# Designing a minibinder against GreA

The binder covers a helical surface of the transcription elongation factor GreA from Candidatus Roizmanbacteria, where nonpolar side chains lie among charged and polar ones. Every structure and binding outcome here comes from prediction, and none from measurement.

Target sequence: MNNKVQLTKTGFEKLQSDLNSLKKTGLPEAINRLQKARSMGDLKENSEYSAAKENLAFVENRVAELEQMIQQAEVIDIANDNNTISLGKKFIAIINREEKTITIVGEYEADPVNGKYSVTSPIGKALLGKKVGDSVEINIPAGKITYEIVSLQ

Starting binder, 85 residues: MDADEAERFFERFFRELLEAAQALQEEGRPEVSPFLIASARFLASDDPRQALEEYKRRLREFIAFLGRRHPREAARFRALLRELR

Folding the sequences together gives this model.
Amino acid sequence: MNNKVQLTKTGFEKLQSDLNSLKKTGLPEAINRLQKARSMGDLKENSEYSAAKENLAFVENRVAELEQMIQQAEVIDIANDNNTISLGKKFIAIINREEKTITIVGEYEADPVNGKYSVTSPIGKALLGKKVGDSVEINIPAGKITYEIVSLQ
Amino acid sequence: MDADEAERFFERFFRELLEAAQALQEEGRPEVSPFLIASARFLASDDPRQALEEYKRRLREFIAFLGRRHPREAARFRALLRELR
Repeated sequence: MNNKVQLTKTGFEKLQSDLNSLKKTGLPEAINRLQKARSMGDLKENSEYSAAKENLAFVENRVAELEQMIQQAEVIDIANDNNTISLGKKFIAIINREEKTITIVGEYEADPVNGKYSVTSPIGKALLGKKVGDSVEINIPAGKITYEIVSLQ
Repeated sequence: MDADEAERFFERFFRELLEAAQALQEEGRPEVSPFLIASARFLASDDPRQALEEYKRRLREFIAFLGRRHPREAARFRALLRELR
């Protein structure tokens, strides 16, 4: 089983920033909300207390999740010049005779509907570092897909 | 310590506690999050006696941690701990 979380440097920094924000703002806000709910009394019939408890659980779980991802992170460093596909740069590829605009992004920034693929996905791994004119075959459950790199934006 | 005493402790000292924790975080000092989480779990507990003992344990650990670099804050939190029974 692969326990590593593969991230770009930017993705790793985003996780650290998100964790810091939760610790500095999210957690104190959850505590304050919980304290206010307790001061209203009648905890068993206090819906704000119940909601504050659920919010605390969410914040705690999110902190633990981010800490685990950061601890297990493997930062990927790909040589970057203006002639290759790099993190965050848009490029145009031909897939199935159609041009599509694609961006390779960090692991939790993926949005495949809008052409943003995770750097850790099979598509992202295969395309990162490729040049205009390269053809890349990627195996997916439906078969093979060939990406032909047309331009970098 | 009963539930009323624990609740008065948090109402009385919560603002001061949160301010001290935030000041330490702003200085880039080590993790106050375990202490804040213990405080939150105490507030969220339906069994305040058990939660209070875990809170006291975490507070003692945090005070010991502070005593090396922040003796004034450690003394302040130690005084607060003495008000618990």

At the start, the binder's first helix lies against target P28, I31 and Q35, while its second runs from target K23 past L27, I31 and L34 to Y49. Substitutions always refer to the binder. Each design is built on, and compared with, the template, meaning the best design so far.

1. Does E7D+S33T send predicted binding up, down or nowhere? Binder E7 grazes target R38 and S39, and binder S33 rests on target K23. It goes up, and this design becomes the template. The shorter D7 forms a salt bridge with target R38, while T33 keeps the contact with target K23. Either the charge pair or threonine's extra methyl group could be helping.

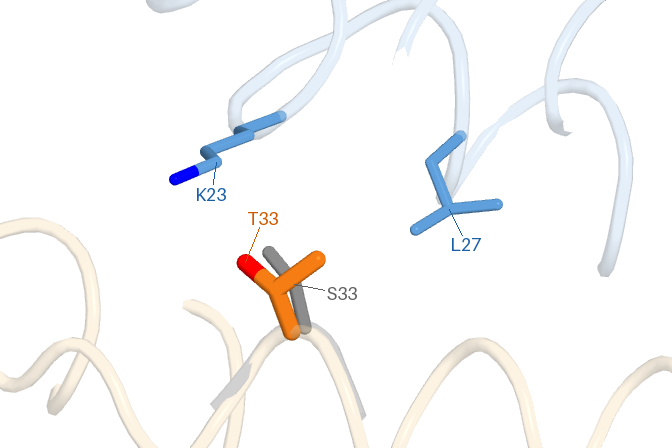
S33T beside target K23 and L27, with the old side chain in gray, the new one in orange and target residues in blue. Dashes in these pictures mark polar contacts in a single prediction; the description keeps to bonds found in a majority of the models.

2. Is the binder predicted to attach better after F14N+A44D? Binder F14 lies on target I31 and Q35, and binder A44 touches target L34 and K53 while its backbone hydrogen-bonds to target Y49. No, it attaches far less well, and the template stays. No reliable bound arrangement emerges. Both substitutions put polar groups against nonpolar surface, which may be costly, but either could be responsible.

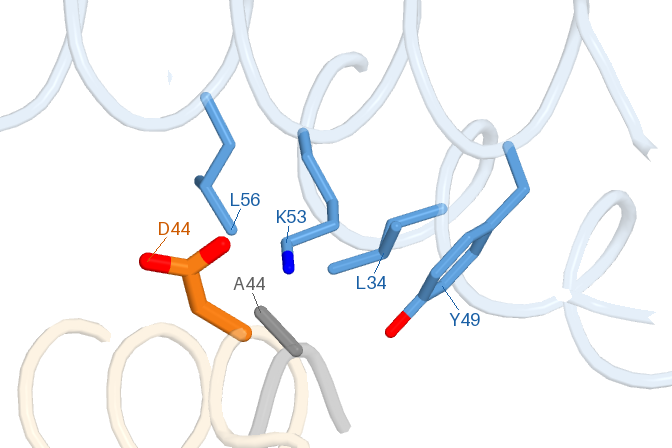
A44D with target L34, Y49, K53 and L56.

3. Does D7R+S39L+A40G strengthen the modelled hold? Binder D7 pairs with target R38, binder S39 has no lasting contact, and binder A40 sits on target I31 and L56. Yes, it strengthens it, and all three are carried forward. L39 reaches target I31, G40 only brushes the surface, and R7 puts a positive charge near target R38. Elsewhere, binder E26 meets target K24 and binder I37 leaves target L27. The leucine's nonpolar contact may outweigh the lost salt bridge, though its effect is not isolated.

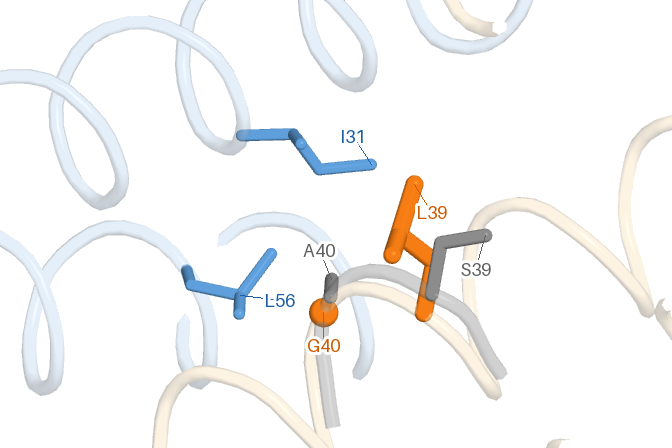
A40G and S39L with target I31 and L56.

4. Up, down or flat: what does Q22R do to computed binding? Binder Q22 rests against target P28. Flat, so the template is unchanged. Arginine touches the same proline, while binder E26 loses target K24. The added charge finds no partner, which probably explains why it brings nothing.

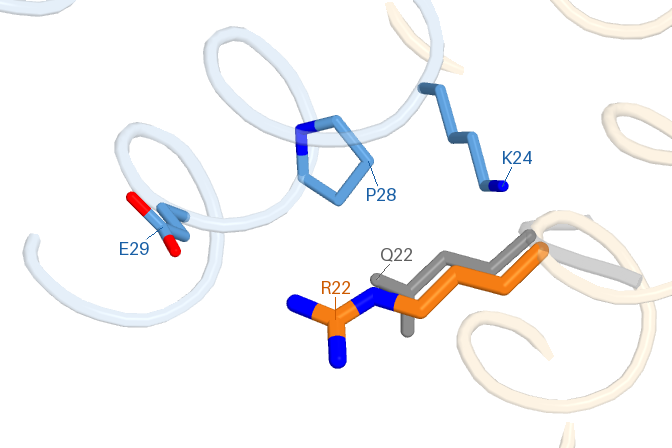
Q22R with target K24, P28 and E29.

5. After R15Q+I37F, should the binder attach better? Binder R15 makes no consistent contact, and binder I37 leans on target E60. No, the prediction is about as before, and neither is kept. Q15 skims target N32, and F37 spreads over target L27, E60 and V63. Binder Q25 shifts from target K23 to K24, which binder E26 lets go. Covering more surface does not automatically improve a design.

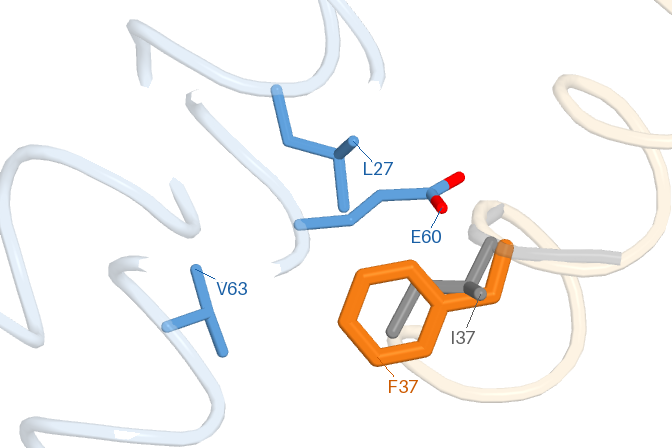
I37F with target L27, E60 and V63.

6. Does R15Q+Q25M+S45A tighten the predicted grip? Binder R15 has no regular partner, binder Q25 touches target K23, and binder S45 grazes target Y49. Yes, binding strengthens, giving a new template. M25 lies across both target K23 and K24. Q15 and A45 only brush target N32 and Y49 respectively, and binder I37 loses its close contact with target E60. Methionine plausibly suits the nonpolar stems of the two lysines, but the credit belongs to the set.

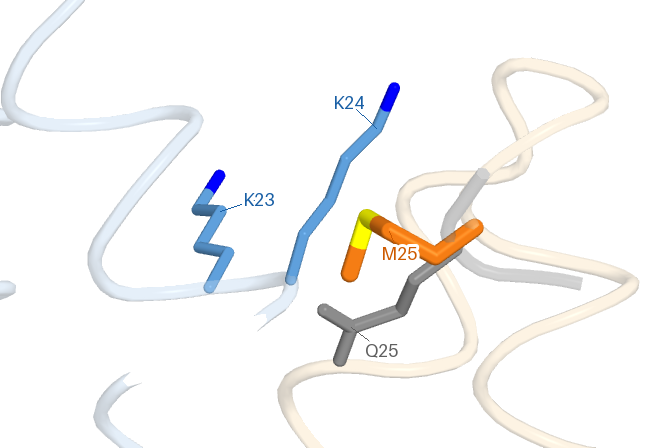
Q25M with target K23 and K24.

7. Which way does L36W+L39I move computed binding? Binder L36 nestles against target L27, P28 and I31, and binder L39 also touches target I31. Down, by a lot, and both leucines stay. W36 reaches the same three residues, but I39 scarcely meets target I31. The tryptophan may be too bulky, or isoleucine's branch near the backbone may be the wrong shape to reach the target.

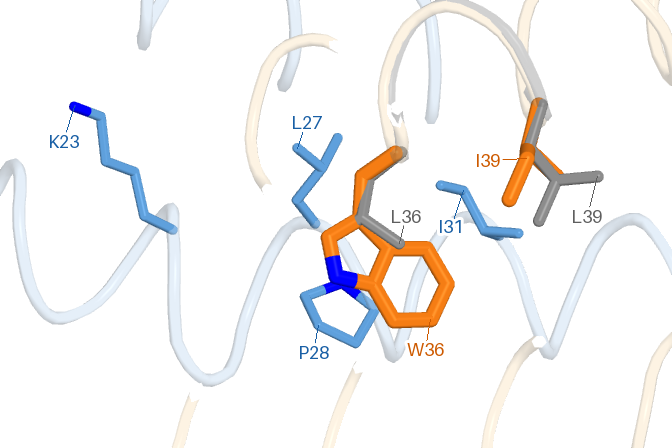
L36W and L39I with target K23, L27, P28 and I31.

8. Does the modelled binder attach better with F10L+I37N? Binder F10 only skims target Q35, as binder I37 does target L27 and E60. No, about as before, so the template stands. Both replacements keep those faint contacts, while binder R41 loses its salt bridge to target E60. Having accepted both phenylalanine and asparagine, position 37 seems undemanding.

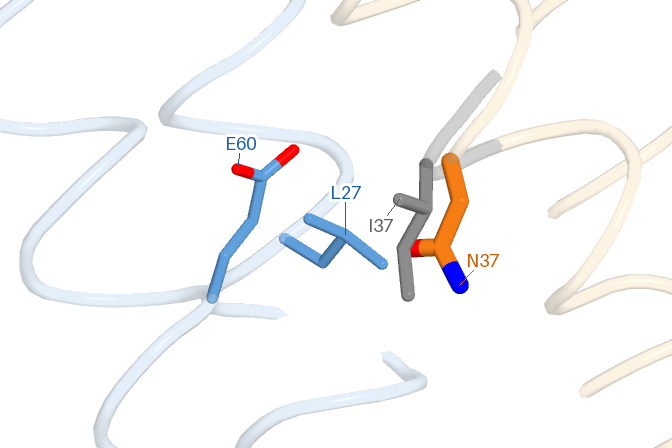
I37N with target L27 and E60.

9. Is F14L expected to strengthen the hold? Binder F14 covers target I31, N32 and Q35. Yes, it strengthens predicted binding, and L14 joins the template. Leucine keeps target I31 and Q35. Binder L18 now reaches target I31, binder Q22 hydrogen-bonds to the backbone of target K24, and binder I37 regains target E60, although binder L43 loses its backbone hydrogen bond to target Y49. This lone substitution earns the credit, perhaps because a smaller nonpolar side chain lets the helix settle more snugly.

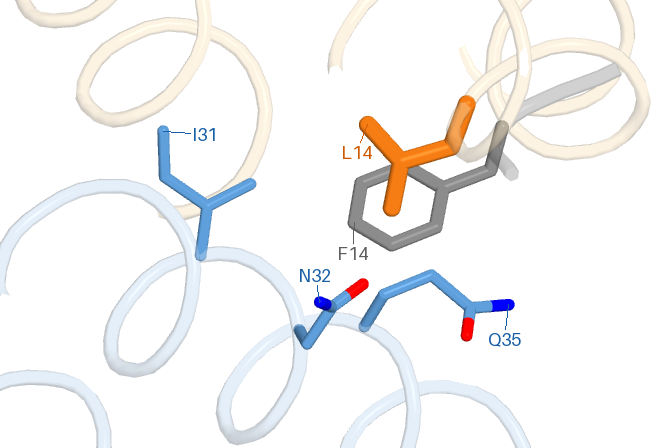
F14L with target I31, N32 and Q35.

10. Does predicted binding rise, fall or stay flat with E11L+L18F? Binder E11 touches target Q35 and forms a salt bridge with target R38, while binder L18 rests on target P28 and I31. It falls steeply, and both are discarded. L11 keeps target Q35 but cannot pair with the arginine. F18 retains leucine's partners, yet binder L14 loses target I31 and binder Q22 loses target K24 and P28. The ring may prop the helix away, and the missing charge pair may also matter.

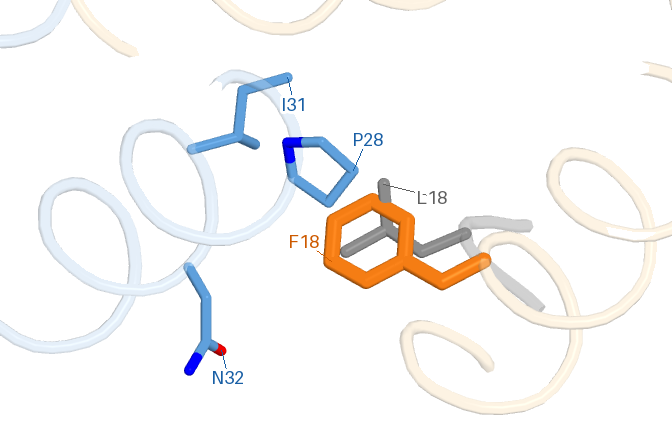
L18F with target P28, I31 and N32.

11. Would Q22F+G40Y+R41N make the binder attach better in the model? Binder Q22 contacts target P28 and the backbone of target K24, binder G40 brushes target I31, L34 and L56, and binder R41 pairs with target E60. No, much less well, and the template remains. The binder's placement becomes uncertain. A tyrosine probably cannot fit where glycine lies so near the target, though the other substitutions also remove polar interactions.

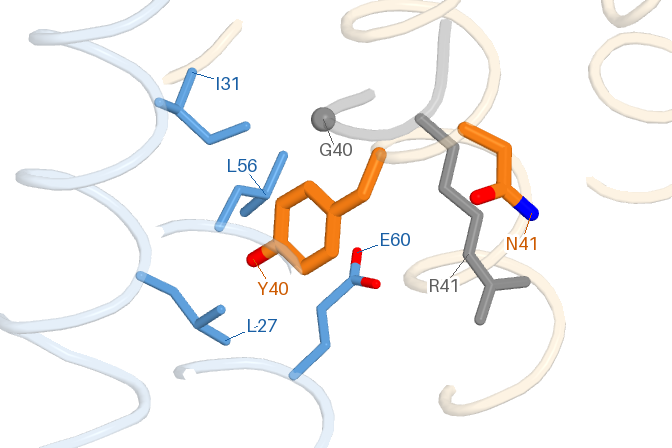
G40Y and R41N with target L27, I31, L56 and E60.

12. Does F65A+G67R firm up the computed hold? Binder F65 and G67 sit in the third helix, with no sustained target contact. Yes, it strengthens binding in the prediction, and both enter the template. Neither new residue engages the target, while binder L18 loses target I31 and binder Q22 loses target K24 and P28. The contacts do not explain the gain. An effect on the binder's own fold is possible, since arginine favors a helix more than glycine does.

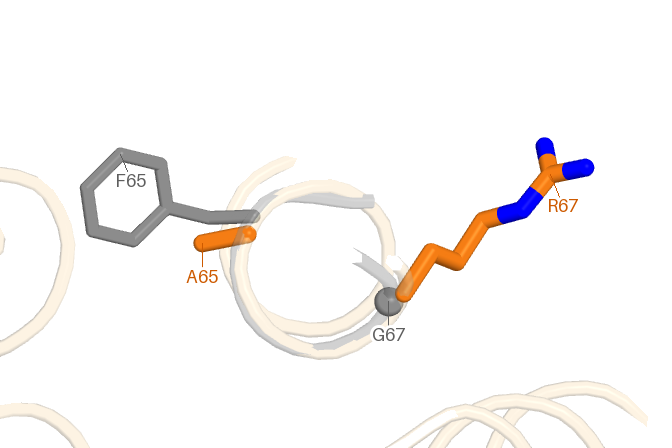
F65A and G67R, with no target residue near enough to draw.

13. Is modelled binding up, down or flat after I37L+G40R? Binder I37 touches target E60, and binder G40 lies lightly against target I31, L34 and L56. Sharply down, so neither is adopted. No dependable complex is predicted. Because position 37 has tolerated more drastic changes, the likelier cause is a long, charged arginine crowding the nonpolar patch opposite position 40.

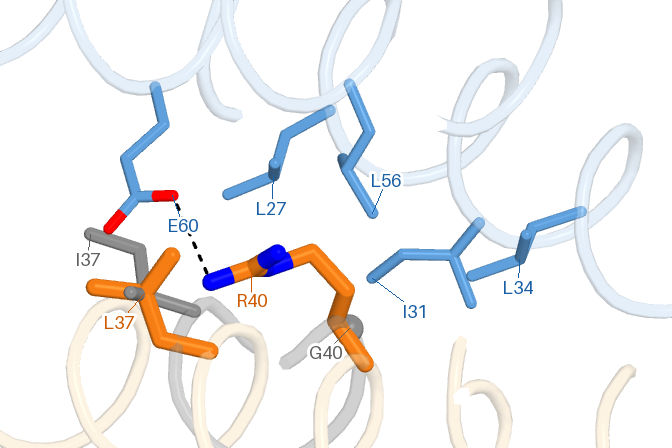
G40R and I37L with target L27, I31, L34, L56 and E60.

14. Is attachment predicted to improve with L14E+A44N+A45R? Binder L14 sits on target I31 and Q35, binder A44 grazes target L34, Y49, K53 and L56, and binder A45 skims target Y49. No, it is far poorer, and the template is retained. The model cannot place this binder with confidence. Burying a charge against target I31 could be costly, as could enlarging either alanine. As in design 2, positions 14 and 44 change together, so their effects cannot be separated.

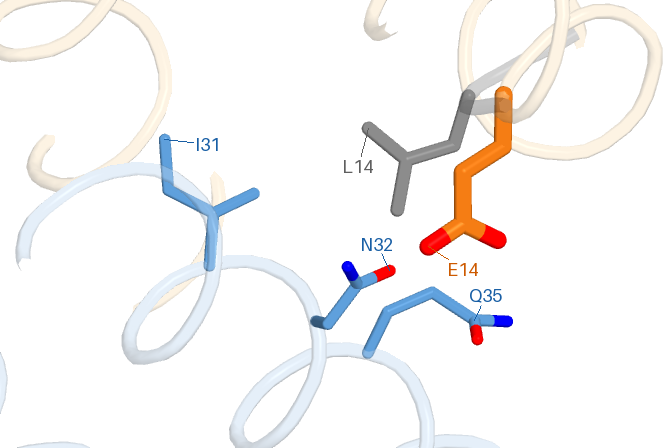
L14E, overlaid on the template's pose, with target I31, N32 and Q35.

15. Does R7L+T33R strengthen the expected binding? Binder R7 lies against target R38 despite their like charges, and binder T33 rests on target K23. No, predicted binding gets much weaker, and both are dropped. L7 hardly reaches target R38. R33 trades target K23 for V63 and a salt bridge with target E67. Binder L36 loses target P28, while binder L43 regains its hydrogen bond to target Y49. The long arginine may shift the second helix, and a new salt bridge evidently guarantees nothing.

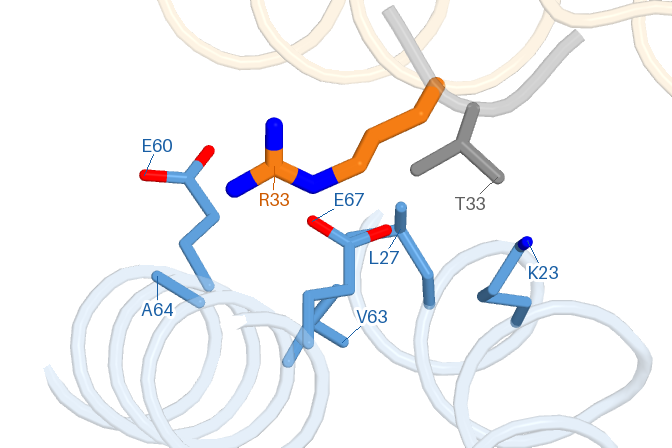
T33R with target K23, L27, E60, V63, A64 and E67.

16. Where does L14T+R41H take predicted binding: up, down or flat? Binder L14 contacts target I31 and Q35, and binder R41 forms a salt bridge with target E60. Flat, leaving the template in place. T14 keeps only target Q35, and H41 hydrogen-bonds to target E60. Binder L18 picks up target I31 and N32, and the backbone of binder A44 bonds to target K53, while binder E11 loses close contact with target Q35 and R38. Binder L18 may be making up for the smaller threonine.

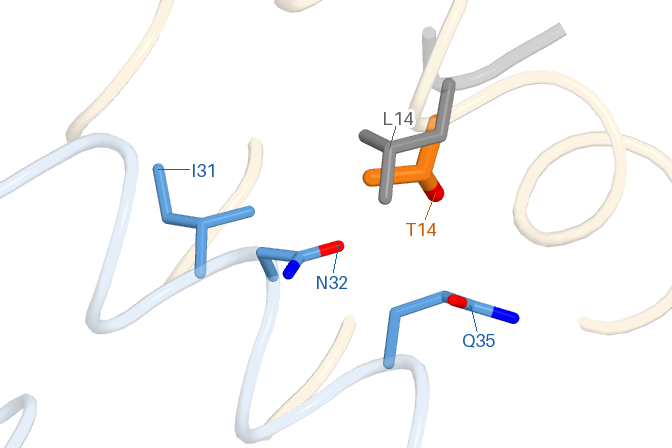
L14T with target I31, N32 and Q35.

The best design overall is design 12, which carries E7R+F14L+R15Q+Q25M+S33T+S39L+A40G+S45A+F65A+G67R relative to the start. Its predicted binding is far better than the starting binder's, and its interface is modelled with confidence.

Final binder: MDADEARRFFERFLQELLEAAQALMEEGRPEVTPFLIALGRFLAADDPRQALEEYKRRLREFIAALRRRHPREAARFRALLRELR

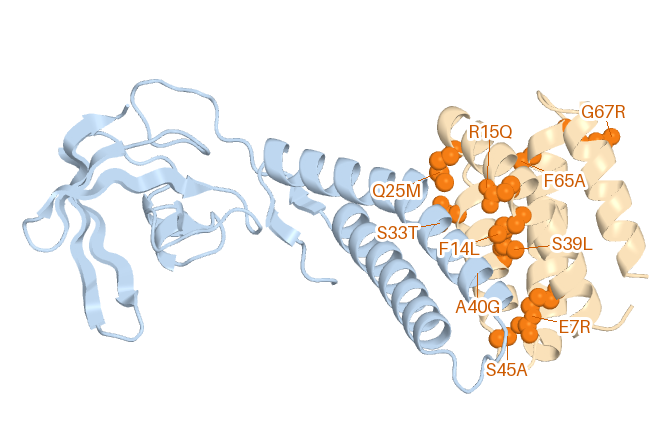
The whole final complex, with the target in pale blue, the binder in pale orange and side chains that differ from the start as orange spheres.

The predictions favor medium-sized nonpolar side chains around target I31, supplied by binder L14, L36 and L39, with binder L43 on target L34. At position 14, leucine beats phenylalanine, and threonine is tolerated alongside R41H. Binder positions 40 and 44 appear to need small residues. Near target K23 and K24, the favored designs have a compact threonine at binder position 33 and methionine at 25.

Around this core, the best model pairs binder E11 with target R38, binder R41 with target E60 and binder D46 with target K53, and binder Q15 hydrogen-bonds to target N32. The E60 salt bridge seems dispensable, and binder position 37 accepts varied chemistry. The predictions argue against bulky rings at binder positions 18, 36 and 40, arginine at 33 or 40, asparagine or glutamate at 14, and larger polar residues at 44. Each of these warnings comes from combined substitutions, so it marks a suspect rather than a proven cause.